The target is phosphoglycolate phosphatase from Kiloniella. Its binding site is a mostly helical surface where nonpolar side chains lie among charged ones. The binder is a 91-residue minibinder that meets this site with two helices.

Target sequence: MTKRNVLVFDLDGTLIESAPDLALSLQILLKSEGRREPDLVEVKSMIGDGATKLVERGYAATGAALSKEELKEKVKKFLDIYSENLVVETHLYENCRRVLESLKAAGWKLLICTNKPYAPTLEIMNRFNLNGLFDKAVGGDSYTVKKPDPDHILKLLEETGFNPEQAIMIGDGVNDVLAAKNAGIPSILFTHGYGTEAAKAQNPDIIIDGFHQLESAISNLA

Starting binder: SDDPNESPADREARKQRYVESFLNMLKKWKRRKAQLKEKRAEGDEEGAAEKKSEARSLRGILFYFMELMQRRFGDVSEYFTEADLEDDDDQ

Predicted starting complex, target first:
């Protein structure tokens, strides 16, 4: 029986509540062009598939849809805005730091696998002092593929010296559950994130509501 | 937007993050205006048009963000000067 000893975390909607800053950045962009500002609930429904899809959905919901060339331009503008207000409202979920510290003290290795670009991932890790907890992080642009492609997780594990049998995937969205399933890795789904209902339909192994339940969930899979 | 359990210290720290973001955008806008001046001095009409478009876009975002800060935190004019907001190329 292979002993599990590595945890792979998503970032947005899993470790951090980042929807307010993503929404702020999208609202600034849309308003600057005379479009209505979608509220936070509406923007939360648009998050999870990367910046291009977020921008595409934001424009489609507020007026005429973008051509492919227009979308590229607006995504560039969005990322410029987002880089300036990356962590204005963003915060760690309740109990996140305490539980991560407890898991590390218990011998778990911690990794980040996110569809968020690598550069803002590193900046967020620095701003929240997460660099000492995680052995490695990869973004949506770190490899030629990203979640739900299992190679996003599998390449990270290979680079850090772990087999899939040693890992548990922890996330909040469809992409996390599917990437884990396709990699042959069990998954834990947080309901505090953005893609809960669609992700539940993909049959994650365990569903939890917050970090206060994470250690018990991991124990049940280990 | 207002968290009734947010301490005064936490609210001040949150305000300072908004102010930091605003000041960074202000620096970026000033840099684009300086680059526009350089492109014009070089006779680079295509480069100048590009920098003018970028500066105009950043100006709009900057002033919208300033209005947002004022809505959330009240008067924030202590963090910048009138000279900071001047647009020498307002034509």
């Amino acid at each position: 029986m292979t002993k599990r000893n590595v945890l792979v975390f998503d970032l947005d909607g899993t470790l951090i509540e980042s929807a307010p800053d993503l929404a702020l950045s999208l609202q600034i962009l849309l308003k600057s062009e005379g479009r209505r500002e979608p509220d936070l609930v509406e923007v939360k429904s648009m998050i999870g598939d990367g910046a291009t899809k977020l921008v595409e959905r934001g424009y489609a919901a507020t007026g005429a849809a973008l051509s492919k060339e227009e979308l590229k331009e607006k995504v560039k503008k969005f990322l410029d805005i987002y880089s300036e207000n990356l962590v204005v409202e963003t915060h760690l979920y309740e109990n996140c730091r305490r539980v991560l510290e407890s898991l590390k003290a218990a011998g778990w290795k911690l990794l980040i696998c996110t569809n968020k670009p690598y550069a803002p991932t590193l900046e967020i890790m620095n701003r929240f002092n997460l660099n000492g907890l995680f052995d490695k992080a990869v973004g949506g642009d770190s490899y030629t593929v990203k979640k739900p492609d299992p190679d996003h997780i599998l390449k990270l594990l290979e680079e850090t010296g772990f087999n899939p049998e040693q890992a548990i995937m922890i996330g909040d969205g469809v992409n996390d559950v599917l990437a884990a399933k396709n990699a042959g890795i069990p998954s834990i789904l947080f309901t505090h994130g953005y893609g809960t209902e669609a992700a539940k339909a993909q049959n994650p192994d365990i569903i939890i509501d917050g970090f206060h339940q994470l250690e018990s969930a991991i124990s049940n899979l280990a | 937007s207002d968290d009734p359990n947010e301490s005064p210290a936490d609210r001040e720290a949150r305000k300072q993050r908004y102010v930091e973001s605003f000041l960074n955008m202000l620096k970026k806008w000033k840099r684009r205006k300086a680059q526009l001046k350089e492109k014009r001095a070089e006779g680079d009409e295509e480069g100048a048009a590009e920098k003018k478009s970028e500066a105009r876009s950043l100006r709009g975002i900057l002033f919208y963000f300033m209005e947002l800060m004022q809505r959330r935190f009240g008067d924030v004019s202590e963090y910048f000067t009138e000279a900071d907001l001047e647009d020498d190329d307002d034509q």

On the target, Leu24, Ile28, Ile81 and Val88 offer nonpolar surface. Glu37, Asp80, Glu84 and Glu89 are acidic, while Lys31, Lys76, Lys77 and Arg127 are basic. Each trial alters the current lead, meaning the best binder so far. All structures and binding effects here are model predictions, so experiments might show something different.

## Trial 1: Asn24Arg and Gly60Lys

Problem: Binder Asn24, in the first helix, only grazes target Glu84. Gly60, in the second, has no lasting contact. Is Asn24Arg with Gly60Lys harmful or helpful?

Solution: Very helpful, the prediction says, and this becomes the current lead. Arg24 forms a salt bridge with target Glu84 and hydrogen-bonds to its backbone, despite lying near target Arg127. Lys60 just brushes target Ser32. The arginine looks the likelier contributor, but the paired changes cannot be separated.

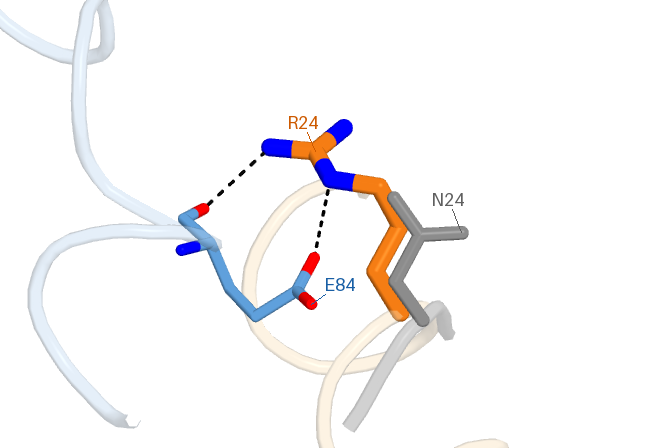
Asn24Arg beside target Glu84, with the old side chain gray, the new one orange and the target's residues blue. Here and below, any dashes link polar atoms that lie close in one sampled model; the text goes by what most predictions agree on, which may be fewer bonds.

## Trial 2: Leu68Phe

Problem: Binder Leu68, in the second helix, rests against target Leu24. Would Leu68Phe bind any differently from the current lead?

Solution: Yes, it is predicted to bind more weakly, so leucine stays. Phenylalanine touches the same target residue, and the contacts offer no clear explanation.

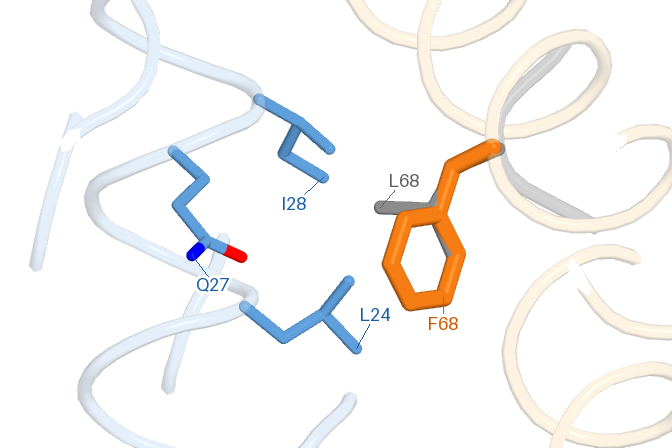
Leu68Phe with target Leu24, Gln27 and Ile28.

## Trial 3: Arg24Tyr

Problem: Binder Arg24 holds both the side chain and backbone of target Glu84. How is binding affected by Arg24Tyr?

Solution: Predicted binding falls sharply, and arginine is kept. The variant has no reliable modelled placement, so its contacts are unknown. Losing the positive charge beside the glutamate is a plausible cause.

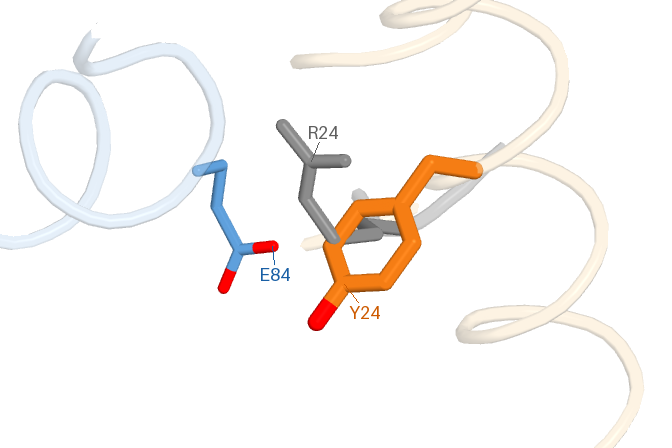
Arg24Tyr beside target Glu84.

## Trial 4: Tyr18Lys

Problem: Binder Tyr18, in the first helix, lies against target Leu24, Val88 and Glu89 and hydrogen-bonds to that glutamate. Should Tyr18Lys get priority when choosing binders to make?

Solution: No, expected binding drops steeply, and tyrosine stays. The new arrangement is uncertain. Lysine could in principle pair with the glutamate, but it probably cannot replace a broad ring covering nonpolar surface.

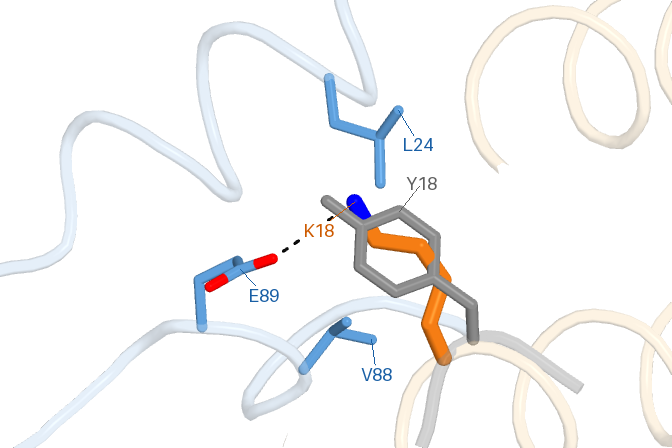
Tyr18Lys with target Leu24, Val88 and Glu89.

## Trial 5: Lys28Leu

Problem: Binder Lys28, in the first helix, forms salt bridges with target Asp80 and Glu84 and hydrogen bonds with target Ser83 and the Asp80 backbone. Does Lys28Leu harm or help?

Solution: It harms predicted binding, so lysine remains. Leucine merely leans on target Asp80. This acidic patch likely favors lysine's charged tip, whose bonds a hydrocarbon cannot make.

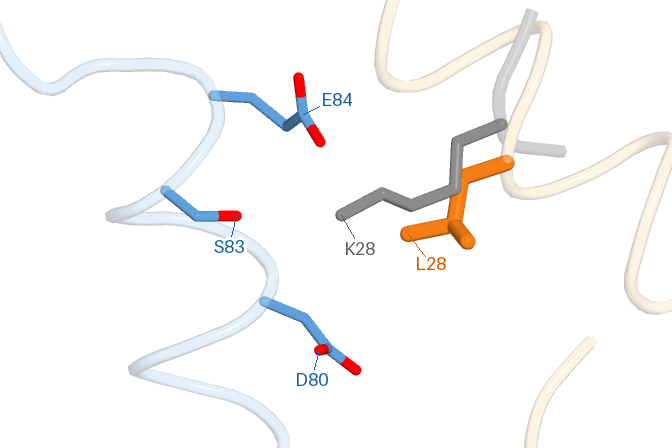
Lys28Leu with target Asp80, Ser83 and Glu84.

## Trial 6: Met25Gln and Lys51Ala

Problem: Binder Met25, in the first helix, touches target Ile81 and Glu84. Lys51, in the second, has no regular partner on the target. Would Met25Gln with Lys51Ala alter binding?

Solution: Yes, modelled binding is weaker, and neither change is kept. Gln25 retains target Glu84 but loses Ile81, while Ala51 gains no contact. Binder Lys28 also loses hydrogen bonds. A polar amide may suit the isoleucine less well than methionine does, though Lys51Ala could contribute too.

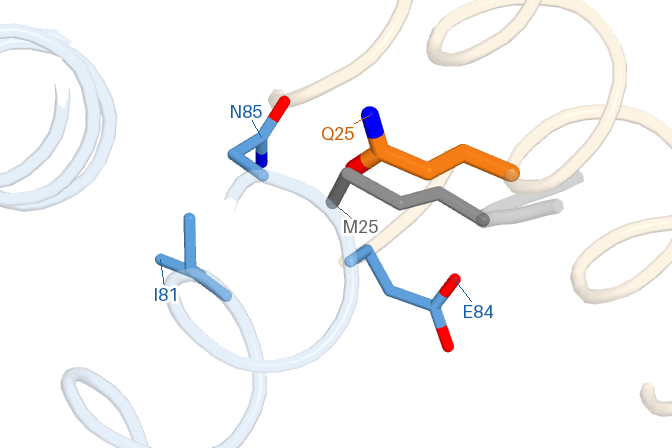
Met25Gln with target Ile81, Glu84 and Asn85.

## Trial 7: Ser57Leu

Problem: Binder Ser57, in the second helix, hydrogen-bonds to target Lys77. What does Ser57Leu do to binding?

Solution: It greatly weakens computed binding, so serine stays. Leucine loses the hydrogen bond and only skims target Ser32. Binder Tyr18 also parts from target Leu24, and binder Met25 from target Ile81, suggesting that the added bulk shifts the whole binder.

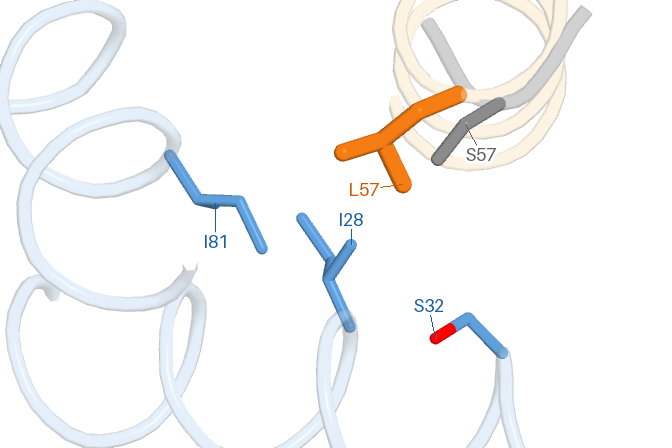
Ser57Leu near target Ile28, Ser32 and Ile81, with the old binder laid onto the new pose.

## Trial 8: Arg71Tyr

Problem: Binder Arg71, in the second helix, forms a salt bridge with Glu37 in a target loop. Is Arg71Tyr worth prioritizing?

Solution: No, predicted binding is far poorer, and arginine remains. No dependable complex emerges. Neutral tyrosine cannot preserve the charge pair, which may help secure this edge of the interface.

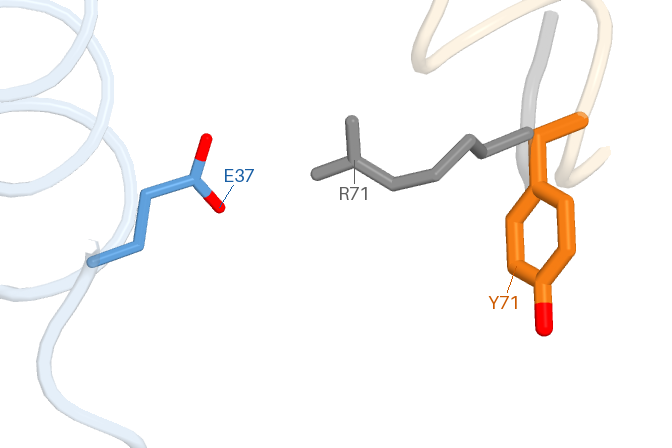
Arg71Tyr beside target Glu37.

## Trial 9: Ile61Ala

Problem: Binder Ile61, in the second helix, presses against target Ile28 and Ile81. Is Ile61Ala harmful or helpful?

Solution: Helpful, by the prediction, and the variant becomes the current lead. Ala61 touches only target Ile81. Elsewhere, binder Glu50 gains a salt bridge with target Lys76, binder Arg24 settles against target Glu84, and binder Ser57 trades its hydrogen bond to target Lys77 for packing. The smaller side chain may let the helices seat more comfortably.

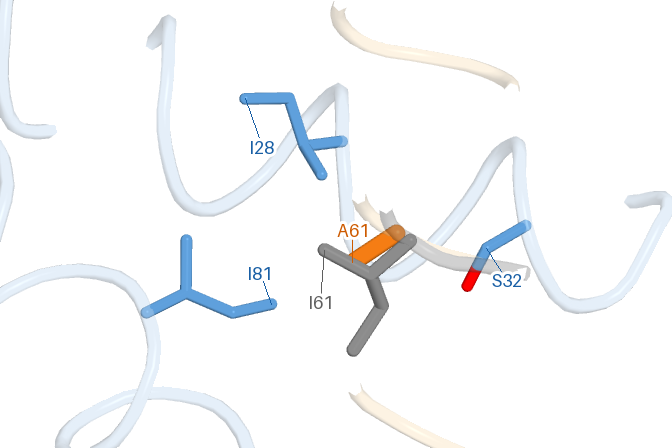
Ile61Ala with target Ile28, Ser32 and Ile81.

## Trial 10: Arg24Val

Problem: Binder Arg24 now engages target Glu84 through packing, a salt bridge and a backbone hydrogen bond. Would Arg24Val bind any differently?

Solution: Yes, much more weakly in the model, so arginine stays. Valine makes no sustained contact, and binder Lys28 loses its packing against target Glu84. Together with the tyrosine result, this suggests that the position needs both reach and positive charge.

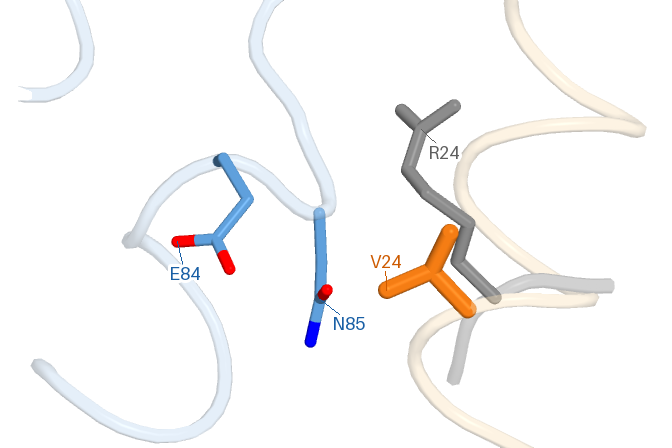
Arg24Val with target Glu84 and Asn85.

## Trial 11: Tyr64Ser

Problem: In the current lead, Tyr64 of the second helix touches target Ile28 and Lys31 and hydrogen-bonds to target Glu37. How is binding affected by Tyr64Ser?

Solution: Positively, according to the prediction, making this the current lead. Serine fits against target Ile28, Lys31 and Ser32, exchanging the Glu37 bond for one to the Ser32 backbone. Binder Glu67 gains a salt bridge with target Lys31, although the like charge of binder Arg71 is now near that lysine too. Removing the ring probably permits a closer fit.

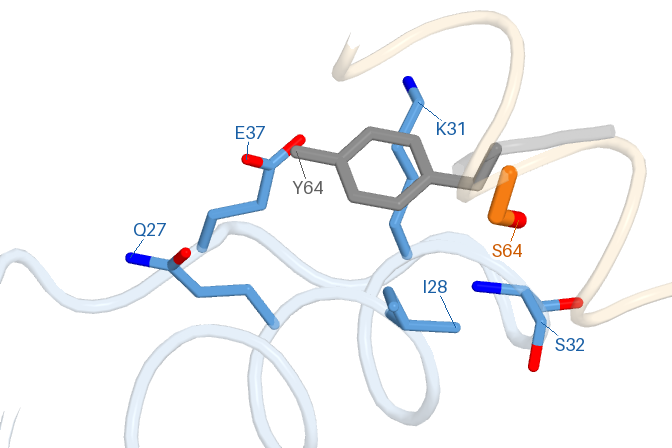
Tyr64Ser with target Ile28, Lys31, Ser32 and Glu37.

## Trial 12: Ser21His

Problem: Binder Ser21, in the first helix, hydrogen-bonds to target Asn85 and the backbone of target Glu84. Does Ser21His deserve priority?

Solution: No, expected binding falls a long way, and serine is retained. The model cannot place this variant with confidence. Histidine's ring may be too large for the space where the hydroxyl bonds.

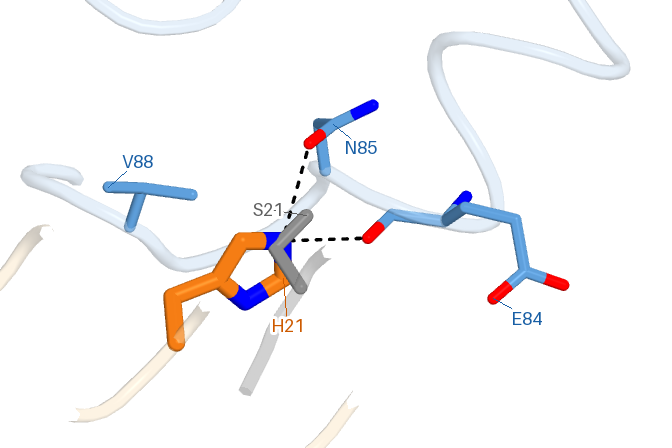
Ser21His with target Glu84, Asn85 and Val88.

## Trial 13: Ser21Thr and Ser64Ala

Problem: Binder Ser21 hydrogen-bonds to target Glu84 and Asn85, and binder Ser64 to target Ser32. Do Ser21Thr and Ser64Ala together harm or help?

Solution: They harm predicted binding, so both serines stay. Thr21 touches target Glu84, Asn85 and Val88, and Ala64 keeps serine's packing partners, but neither retains its hydrogen bonding. Those losses could explain the decline, although each change's share is unknown.

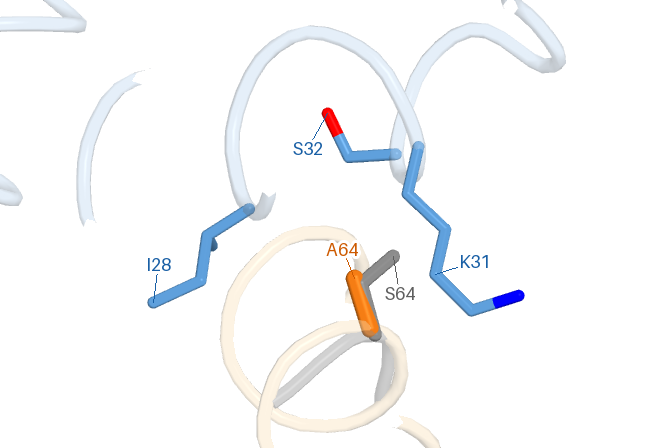
Ser64Ala with target Ile28, Lys31 and Ser32.

## Trial 14: Arg17Trp

Problem: Binder Arg17, in the first helix, lies along target Val88, hydrogen-bonds to its backbone and forms a salt bridge with target Glu89. Would Arg17Trp make a difference?

Solution: Yes, computed binding is far weaker, and arginine is kept. There is no trustworthy structure to inspect. A rigid, neutral ring system presumably cannot reproduce arginine's flexible, charged hold on this target loop.

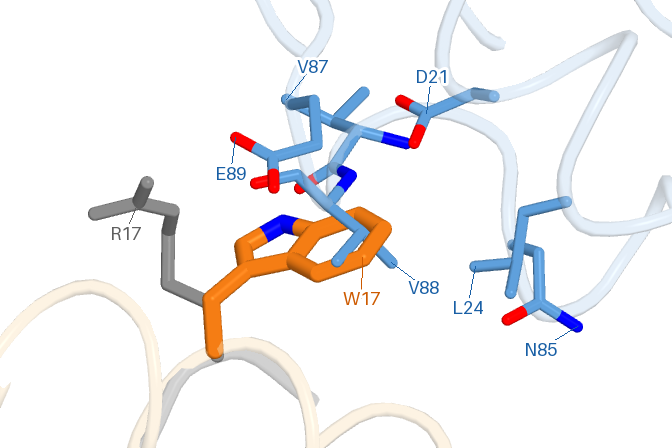
Arg17Trp near target Val87, Val88 and Glu89, with the variant laid onto the earlier design's pose.

## Trial 15: Ser64Asp and Phe65Tyr

Problem: Binder Ser64 contacts target Ile28, Lys31 and Ser32, while binder Phe65 meets target Leu24, Ile28 and Asn85. How does binding respond to Ser64Asp with Phe65Tyr?

Solution: Very negatively, in the prediction, and neither is carried forward. Asp64 touches only target Lys31. Tyr65 gains a hydrogen bond to target Asn85 but loses target Leu24, as does binder Tyr18. Added polarity may disturb this nonpolar patch, but either change could be responsible.

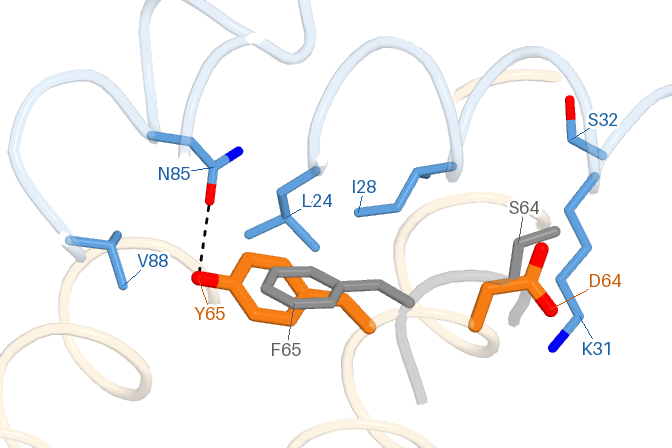
Ser64Asp and Phe65Tyr with target Leu24, Ile28, Lys31, Ser32 and Asn85.

## Trial 16: Met25Glu

Problem: Binder Met25 sits against target Ile81 and Glu84. Should Met25Glu be prioritized?

Solution: No, predicted binding drops heavily, so methionine stays. The variant's placement is unresolved. Glutamate would put a negative charge beside an isoleucine and another glutamate, a likely mismatch. The earlier glutamine variant is also consistent with a nonpolar preference here.

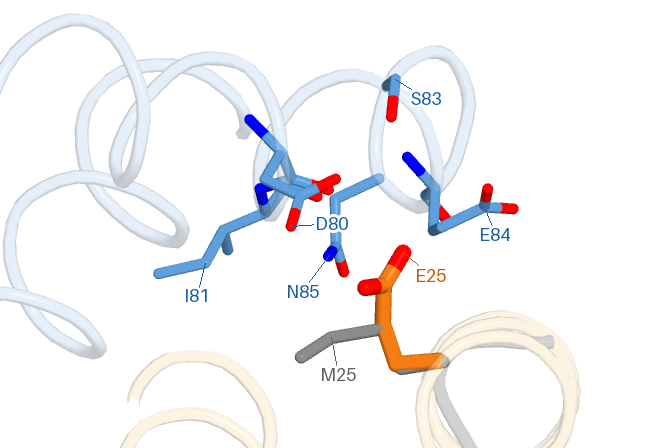
Met25Glu near target Asp80, Ile81 and Glu84, with the variant laid onto the earlier design's pose.

## What the predictions favor

The best design comes from trial 11 and carries Asn24Arg, Gly60Lys, Ile61Ala and Tyr64Ser. It is predicted to bind far better than the start, with a confidently modelled interface.

Final binder: SDDPNESPADREARKQRYVESFLRMLKKWKRRKAQLKEKRAEGDEEGAAEKKSEARSLRKALFSFMELMQRRFGDVSEYFTEADLEDDDDQ

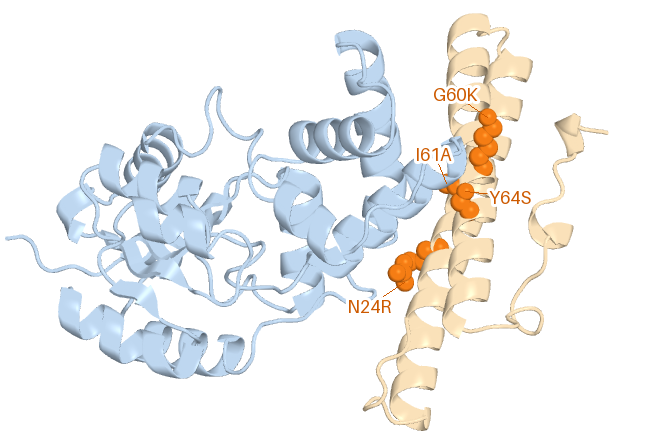
The final complex, with the target pale blue, the binder pale orange and side chains that differ from the start as orange spheres.

On the binder's first helix, the predictions favor long, positive side chains facing the target's acids: Arg17 at target Glu89, Arg24 at target Glu84, and Lys28 at target Asp80 and Glu84. In the final model, Arg24 keeps its packing and backbone hydrogen bond, though not its salt bridge. Among these charges, the binder does best with aromatic Tyr18 over target Leu24 and Val88, small Ser21 for hydrogen bonding, and nonpolar Met25 against target Ile81.

On the second helix, they favor small side chains at Ser57, Ala61 and Ser64. Beyond these, binder Phe65 and Leu68 cover nonpolar surface around target Leu24, while binder Glu67 and Arg71 pair with target Lys31 and Glu37, respectively. No trial isolates the contributions of binder Lys60, Phe65 or Glu67.

The predictions argue against neutralizing binder positions 17, 24, 28 or 71, placing lysine at 18 or glutamate at 25, and adding bulk at 21, 57 or 68. This target appears to prefer long, charged side chains where its acids must be reached, and small ones where the helices come close.